User: The target is an antitoxin from the Chlorobium/Pelodictyon group.

Target sequence: MEWINVEEDIRPLSEFRAHAASFVDHVKRTRRPLVLTQHGKSAAVLLDVREYQRLVLSAGGGMPASAGGKVPPL

Starting minibinder: SSKYRYEYEFSFKSDDGEREAVVVFEYDDDDDDNIKFYIKFRGDDDNDIYVYAYRRGGPIVVVISSDNDVLVVVFENDIEEIIDIIPALIPALA

Predicted structure:
Amino acid sequence: MEWINVEEDIRPLSEFRAHAASFVDHVKRTRRPLVLTQHGKSAAVLLDVREYQRLVLSAGGGMPASAGGKVPPL
Amino acid sequence: SSKYRYEYEFSFKSDDGEREAVVVFEYDDDDDDNIKFYIKFRGDDDNDIYVYAYRRGGPIVVVISSDNDVLVVVFENDIEEIIDIIPALIPALA
């Protein structure tokens, strides 16, 4: 979690539902993961694809090929 | 084993007015790697948003692609949040 700004990058899911476009802009602008919480637990993480690819490469895992050819490779 | 199909219909606004779509989610509860997830748009309009999902170890990874943006949403092992999060993202990308 050391690369997450806990004041900006951990937000309630209810706030995301109300302001989804601004949360998308935040993720694209910062390229940091955004953790969405529900009932005090992590429910999901929203990422720009470039940050996801960087994290997968850093973890040493292979990148899955895109399914169907209509989505950029990850 | 049991197979499940979930359909969730929603409407959203685009540059061309209000549009409707259906999120389709299918999975087999004893086969964690067999997940089918896609969006169908109603009407004759071309589909300009693509969604696919796969499981990576434990989490479900959903990739949402539009003309200019590609987003990734990683869900823990709780797939119920998909119906809250993915439909909210579509208007932000359309």
């Amino acid at each position: 979690m050391e690369w997450i700004n806990v004041e900006e990058d951990i937000r309630p899911l209810s706030e995301f539902r109300a302001h989804a476009a601004s949360f998308v802009d935040h993720v694209k602008r910062t390229r940091r993961p955004l953790v969405l919480t529900q009932h005090g637990k992590s429910a999901a993480v929203l990422l720009d694809v470039r940050e996801y690819q960087r994290l997968v490469l850093s973890a040493g895992g292979g990148m899955p090929a895109s399914a169907g050819g209509k989505v950029p490779p990850l | 084993s049991s197979k499940y199909r979930y359909e969730y219909e929603f409407s959203f606004k685009s540059d061309d007015g209000e549009r409707e779509a259906v999120v389709v989610f299918e999975y087999d509860d004893d086969d964690d790697d067999n997940i089918k997830f896609y969006i169908k748009f109603r009407g004759d309009d071309d589909n300009d948003i693509y969604v696919y999902a796969y499981r990576r170890g434990g989490p479900i990874v959903v990739v949402i692609s539009s003309d200019n943006d590609v987003l990734v949403v990683v869900f823990e092992n709780d797939i119920e949040e998909i119906i809250d999060i993915i439909p909210a993202l579509i208007p932000a990308l359309a």

Every structure and binding effect discussed here is a computational prediction, not a measurement.

For the first trial, does V72S + F75N + A88S in the binder raise, lower or preserve binding?

Advisor: It sharply lowers predicted binding, and no reliable complex emerges. Binder V72 pairs its backbone with target L47 and rests against target V49 and Y52, while binder F75 and A88 meet target A44 and F16. Making all three polar probably weakens this hydrophobic surface. The starting design remains the reference.

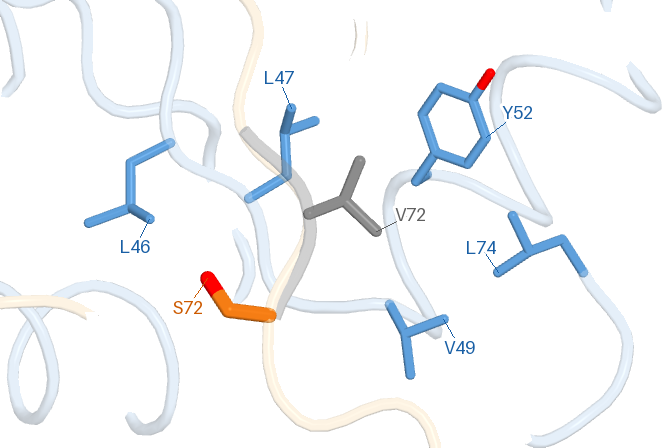
V72S, overlaid on the earlier pose near target L47, V49 and Y52, with the old side chain gray, the new one orange and target residues blue. Throughout, dashed lines are the polar contacts of just the one model drawn; the text counts only contacts that most of the models share.

User: Does V63F + V72L + A92F reduce affinity?

Advisor: Yes, predicted affinity falls steeply, with no dependable pose. In the reference, binder V63 touches target L74, and binder A92 lies against target A20 and A21. All three substitutions add bulk at existing contacts, so crowding is plausible, though none can be blamed individually.

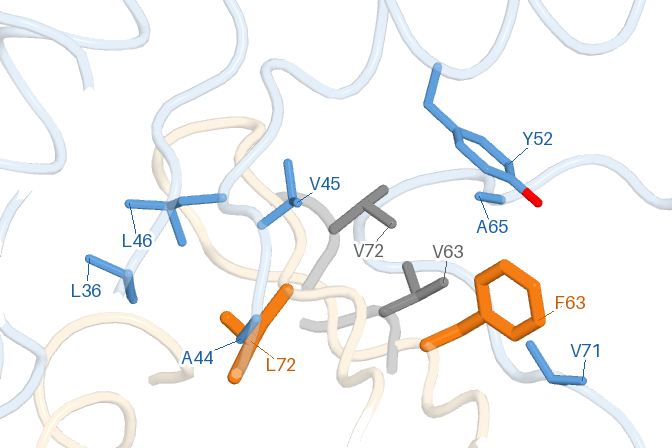
V72L and V63F, with target V45, L46, Y52 and V71.

User: In which direction does A88D push binding?

Advisor: Downward in the prediction, and the binding arrangement becomes uncertain. Binder A88 sits on a helix facing target F16. Putting a carboxylate against that aromatic ring probably costs favorable contact with water and gives little back.

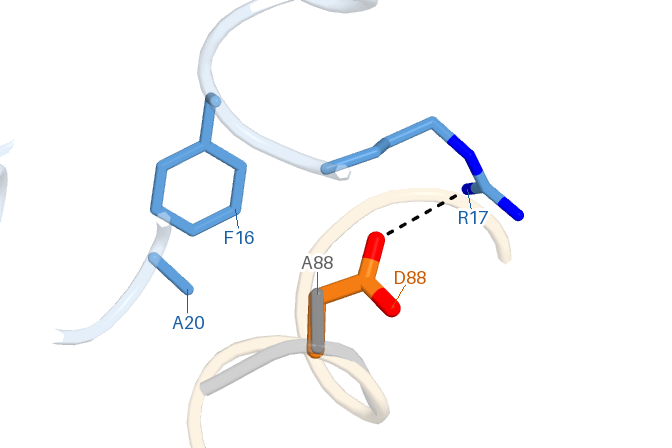
A88D, with target F16, R17 and A20.

User: Does Y52L + D69Y + V70Y make the binder stick better?

Advisor: No, modelled binding is much worse, and the binder cannot be placed with confidence. In the reference, binder Y52 contacts target V71, binder D69 forms a salt bridge with target K28, and binder V70 pairs with target V49. Losing the charge pair while adding two large rings could unsettle that end of the strand.

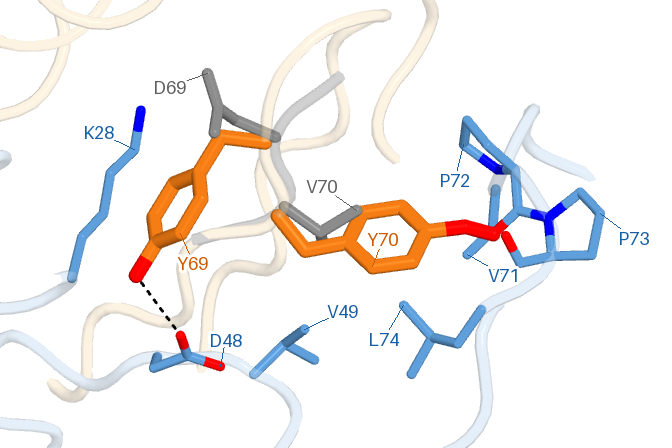
V70Y and D69Y, with target K28, D48, V49 and P72.

User: Is binding preserved, improved or reduced following R56Y + V74A + E76F?

Advisor: Greatly reduced, by prediction, with no trustworthy pose. Binder R56 normally hydrogen-bonds to the backbone of target G62, binder V74 pairs with target V45 and contacts target Y52, and binder E76 only grazes the target. Losing arginine's reach or valine's preference for strands might be responsible.

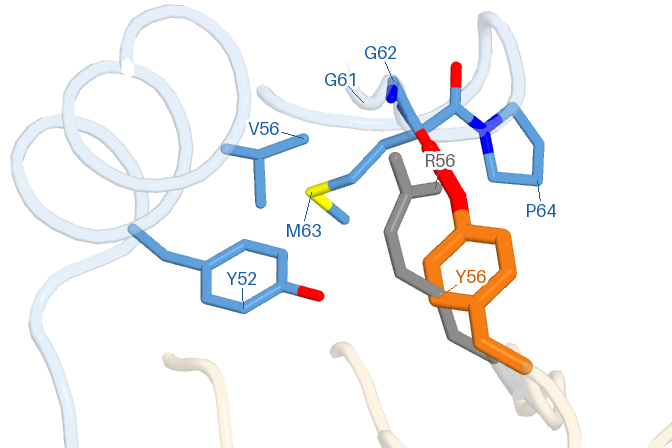
R56Y, with target V56, G62 and M63.

User: Does E76M + D84N + L93I push affinity up or down?

Advisor: Neither, it seems: computed affinity is about the same. All three positions go from glancing to closer contact. Binder M76 pairs its backbone with target A43, binder N84 meets target L13, and binder I93 meets target V24. However, binder Y54 and V63 lose target L74, and binder V74 loses target Y52, perhaps cancelling the gains. The reference stays.

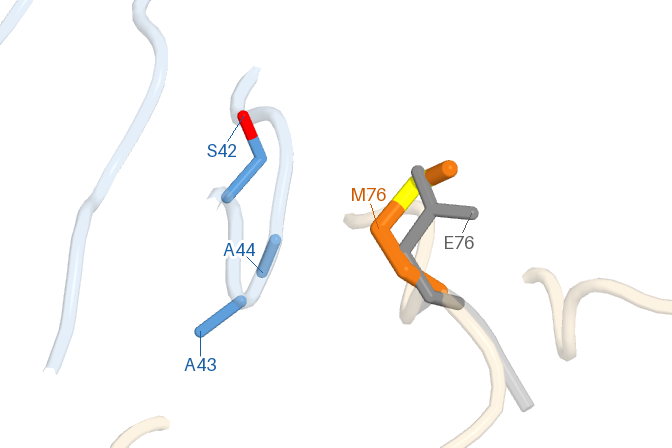
E76M, with target S42, A43 and A44.

User: Does L89W raise, lower or preserve binding?

Advisor: It lowers predicted binding substantially, leaving no credible pose. Binder L89 fits against target F16 and L46. Tryptophan is also hydrophobic, so the likely problem is shape: its broad, rigid ring may not fit between the binder's helix and the target.

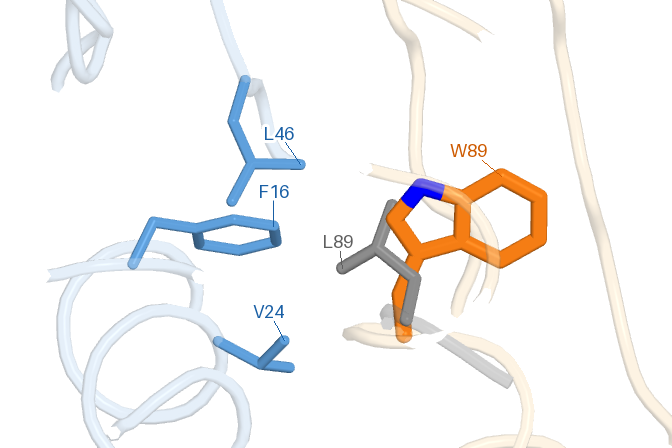
L89W, overlaid on the earlier pose, with target F16, V24 and L46.

User: Does Y54F + N68K + V70T reduce affinity?

Advisor: No, predicted affinity rises, and this becomes the reference. Binder T70, branched like valine and suited to a strand, keeps its pairing and side-chain contact with target V49 but leaves target P72. Binder F54 loses the hydrogen bond to target Y52 and contacts with target P64 and L74, and binder V63 also leaves target L74. Binder position 68 has no steady contact either way. These changes do not explain the gain.

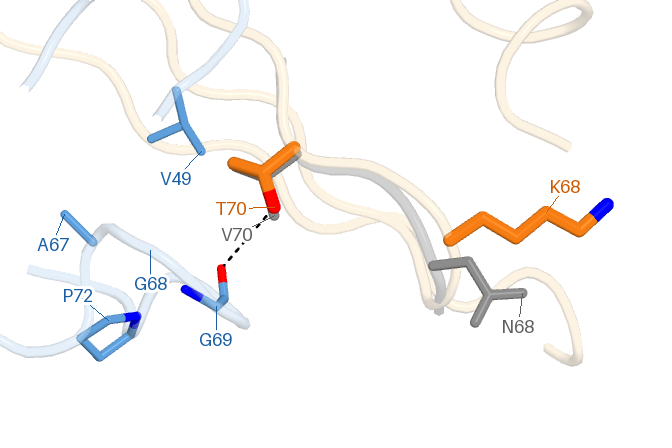
V70T and N68K, with target V49, G68 and P72.

User: In which direction does S65D + N77I + E81F push binding?

Advisor: Far downward in the prediction, with no reliable placement. Of these binder residues, only E81 holds a steady contact, with target A43. A phenyl ring might crowd that spot, but the other substitutions could also disturb the binder's own strand or loop.

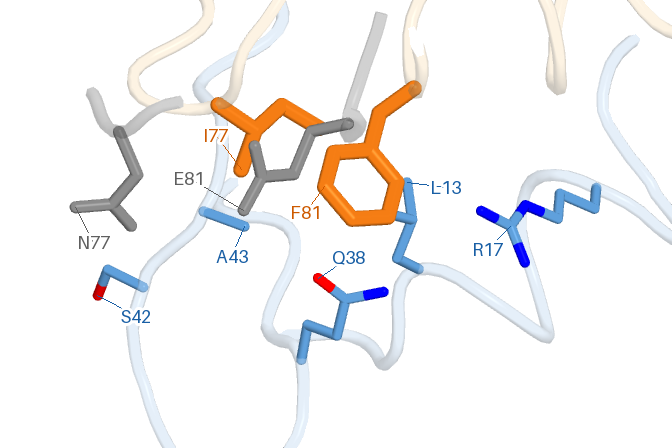
E81F and N77I, with target L13, Q38 and A43.

User: Does G43S + Y52R + P87I make the binder stick better?

Advisor: Yes, modelled binding improves, making this the new reference. Binder position 52 trades a faint touch on target P72 for one on target V71, and positions 43 and 87 make no lasting contact. Binder E81 and L89 even lose target A43 and L46, respectively. Removing a helix proline may steady the binder, but that is untested alone.

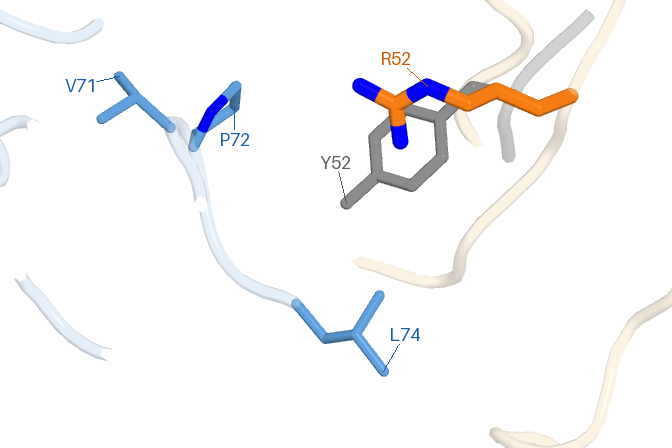
Y52R, with target V71, P72 and L74.

User: Is binding preserved, improved or reduced following V72F + V74M + I85L?

Advisor: Predicted binding is greatly reduced. Binder F72 and M74 keep their backbone bonds to target L47 and V45, and binder L85 still meets target L13 and F16. However, F72 loses target V49, and binder V61 loses target Y52. This suggests that strand pairing is insufficient without well-fitting side chains.

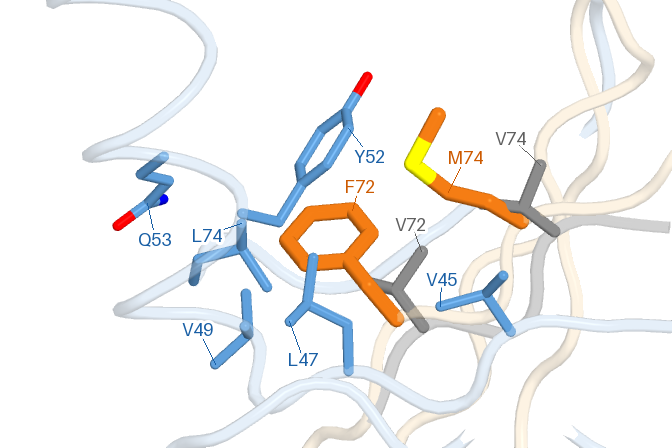
V72F and V74M, with target V45, L47, V49 and Y52.

User: Does L71K + V72A + V74L push affinity up or down?

Advisor: Well down, as computed, and the pose becomes unreliable. Binder L71 lies against target V24 and L46, where lysine would bring a charge into a hydrophobic patch. Alanine at binder position 72 also offers less surface to target V49 and Y52. Either could contribute, as could the change at 74.

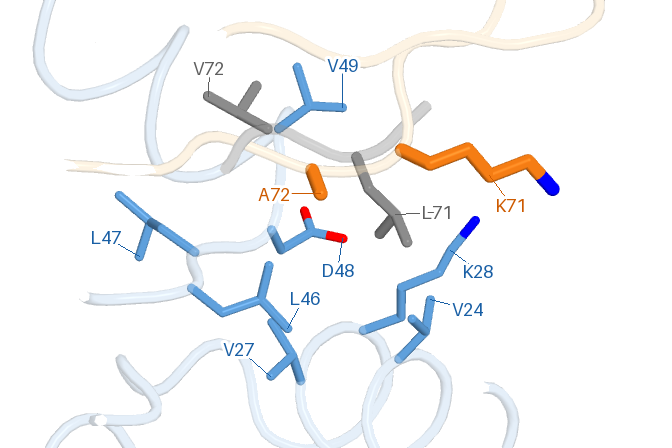
L71K and V72A, with target V24, L46, L47 and V49.

User: Does D33M + E76R + A88I raise, lower or preserve binding?

Advisor: It roughly preserves predicted binding, so the reference stands. Binder R76 hydrogen-bonds to the backbone of target S42, binder I88 keeps target F16 and reaches target R17, and binder E81 regains target A43. Binder position 33 still has no steady contact. Position 88 apparently has room for a larger nonpolar group.

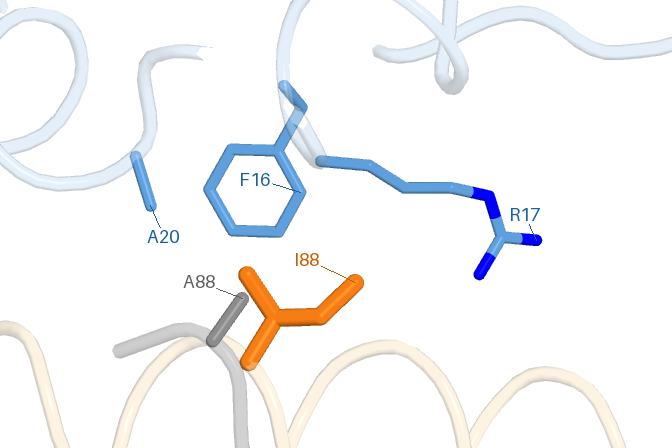
A88I, with target F16, R17 and A20.

User: Does F54V + T70M + V72I reduce affinity?

Advisor: Yes, predicted affinity drops heavily. Binder V54 touches target L74, as F54 does in the current reference, but binder M70 and I72 lose their backbone bonds to target V49 and L47 and only skim the target. Binder I85 also leaves target F16. The loosened strand pairing is the likely cause.

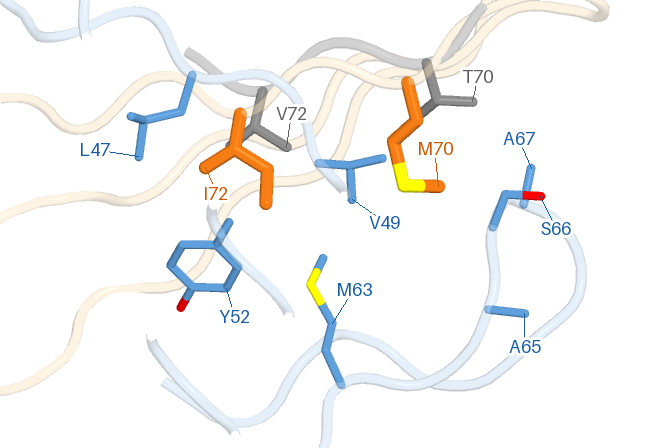
V72I and T70M, with target L47, V49 and Y52.

User: In which direction does I82A push binding?

Advisor: Upward in the prediction, and it becomes the reference. Neither side chain at binder position 82 makes steady contact with the target, yet nearby binder D78 and E81 now rest on target A43. The smaller, helix-friendly alanine may let this end of the helix settle closer.

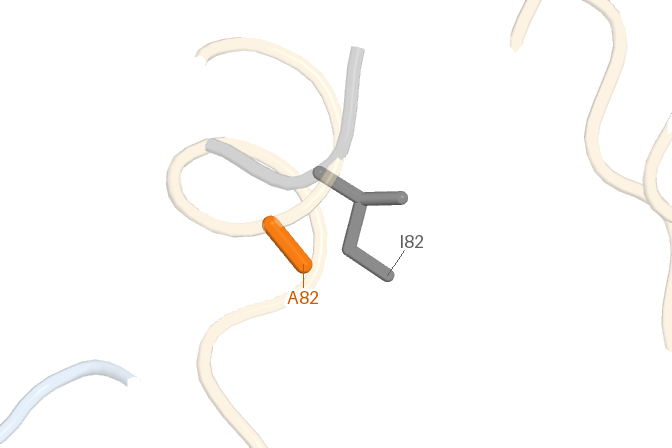
I82A, with no target residue close enough to draw.

User: Does S11E + D45S + A88D make the binder stick better?

Advisor: No, modelled binding is worse. Binder D88 keeps contact with target F16 and forms a salt bridge with target R17, but binder D78 and E81 lose target A43. Binder positions 11 and 45 have no steady contacts. As A88D also hurts alone, the salt bridge probably fails to repay placing a charge beside the ring.

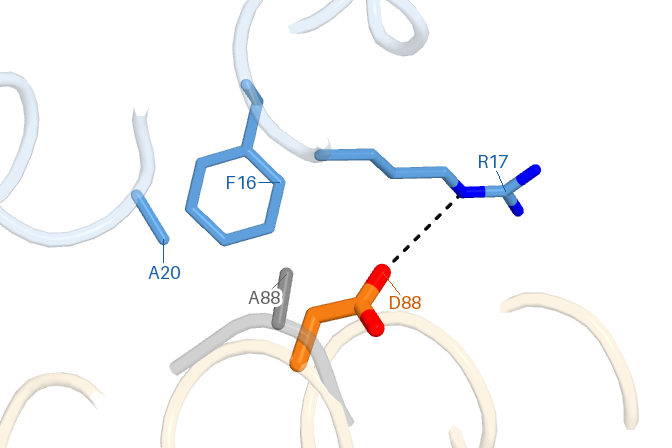
A88D, with target F16, R17 and A20.

User: Is binding preserved, improved or reduced following V74L + I83L + A88D?

Advisor: Reduced, according to the prediction. Binder L74 keeps its backbone pairing and adds side-chain contacts with target V45, L47 and Y52, while binder position 83 remains out of contact. Binder D88 again bridges to target R17, and binder D78 loses target A43. The aspartate is the likeliest culprit, leaving the leucines' own effects unresolved.

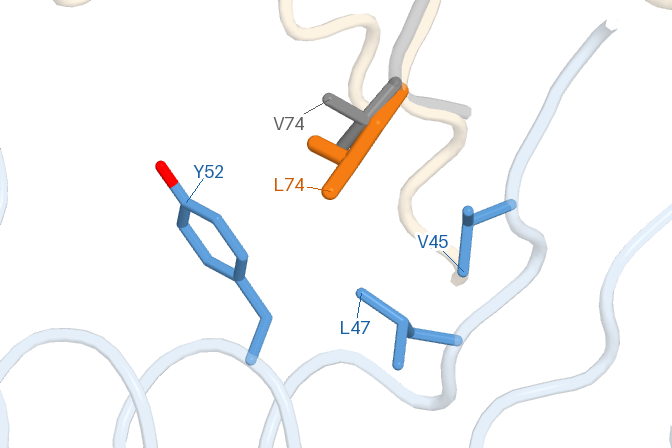
V74L, with target V45, L47 and Y52.

User: Which design comes out best, and what does this target want?

Advisor: The best carries G43S + Y52R + Y54F + N68K + V70T + I82A + P87I, and is predicted to bind far better than the start, with a confidently modelled interface.

Final sequence: SSKYRYEYEFSFKSDDGEREAVVVFEYDDDDDDNIKFYIKFRSDDDNDIYVRAFRRGGPIVVVISSDKDTLVVVFENDIEEAIDIIIALIPALA

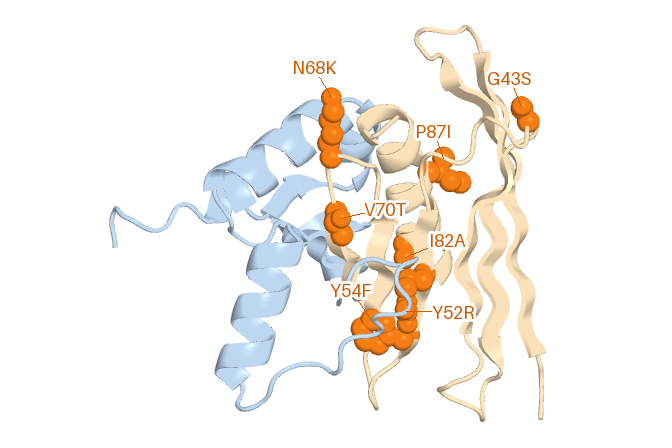
The whole final complex, with the target pale blue, the binder pale orange and side chains that differ from the start as orange spheres.

The predictions favor a binder strand that pairs positions 70, 72 and 74 with target V49, L47 and V45. Compact, branched side chains suit it: threonine or valine at 70 and valine at 72 and 74. Every variant replacing V72 fares far worse, though always alongside other substitutions. Around that strand, the favored design keeps hydrophobic L71 against target V24 and L46, F75 against target A44, V61 against target Y52, and acidic D69 beside target K28.

On the binder's helix, the predictions favor nonpolar I85, A88 and L89 around target F16, and small A92 against target A20 and A21. Alanine at 82 appears to help D78 and E81 reach target A43. They disfavor aspartate at 88, even with a salt bridge, tryptophan at 89, and combinations that crowd the paired strand or strip away its hydrophobic contacts.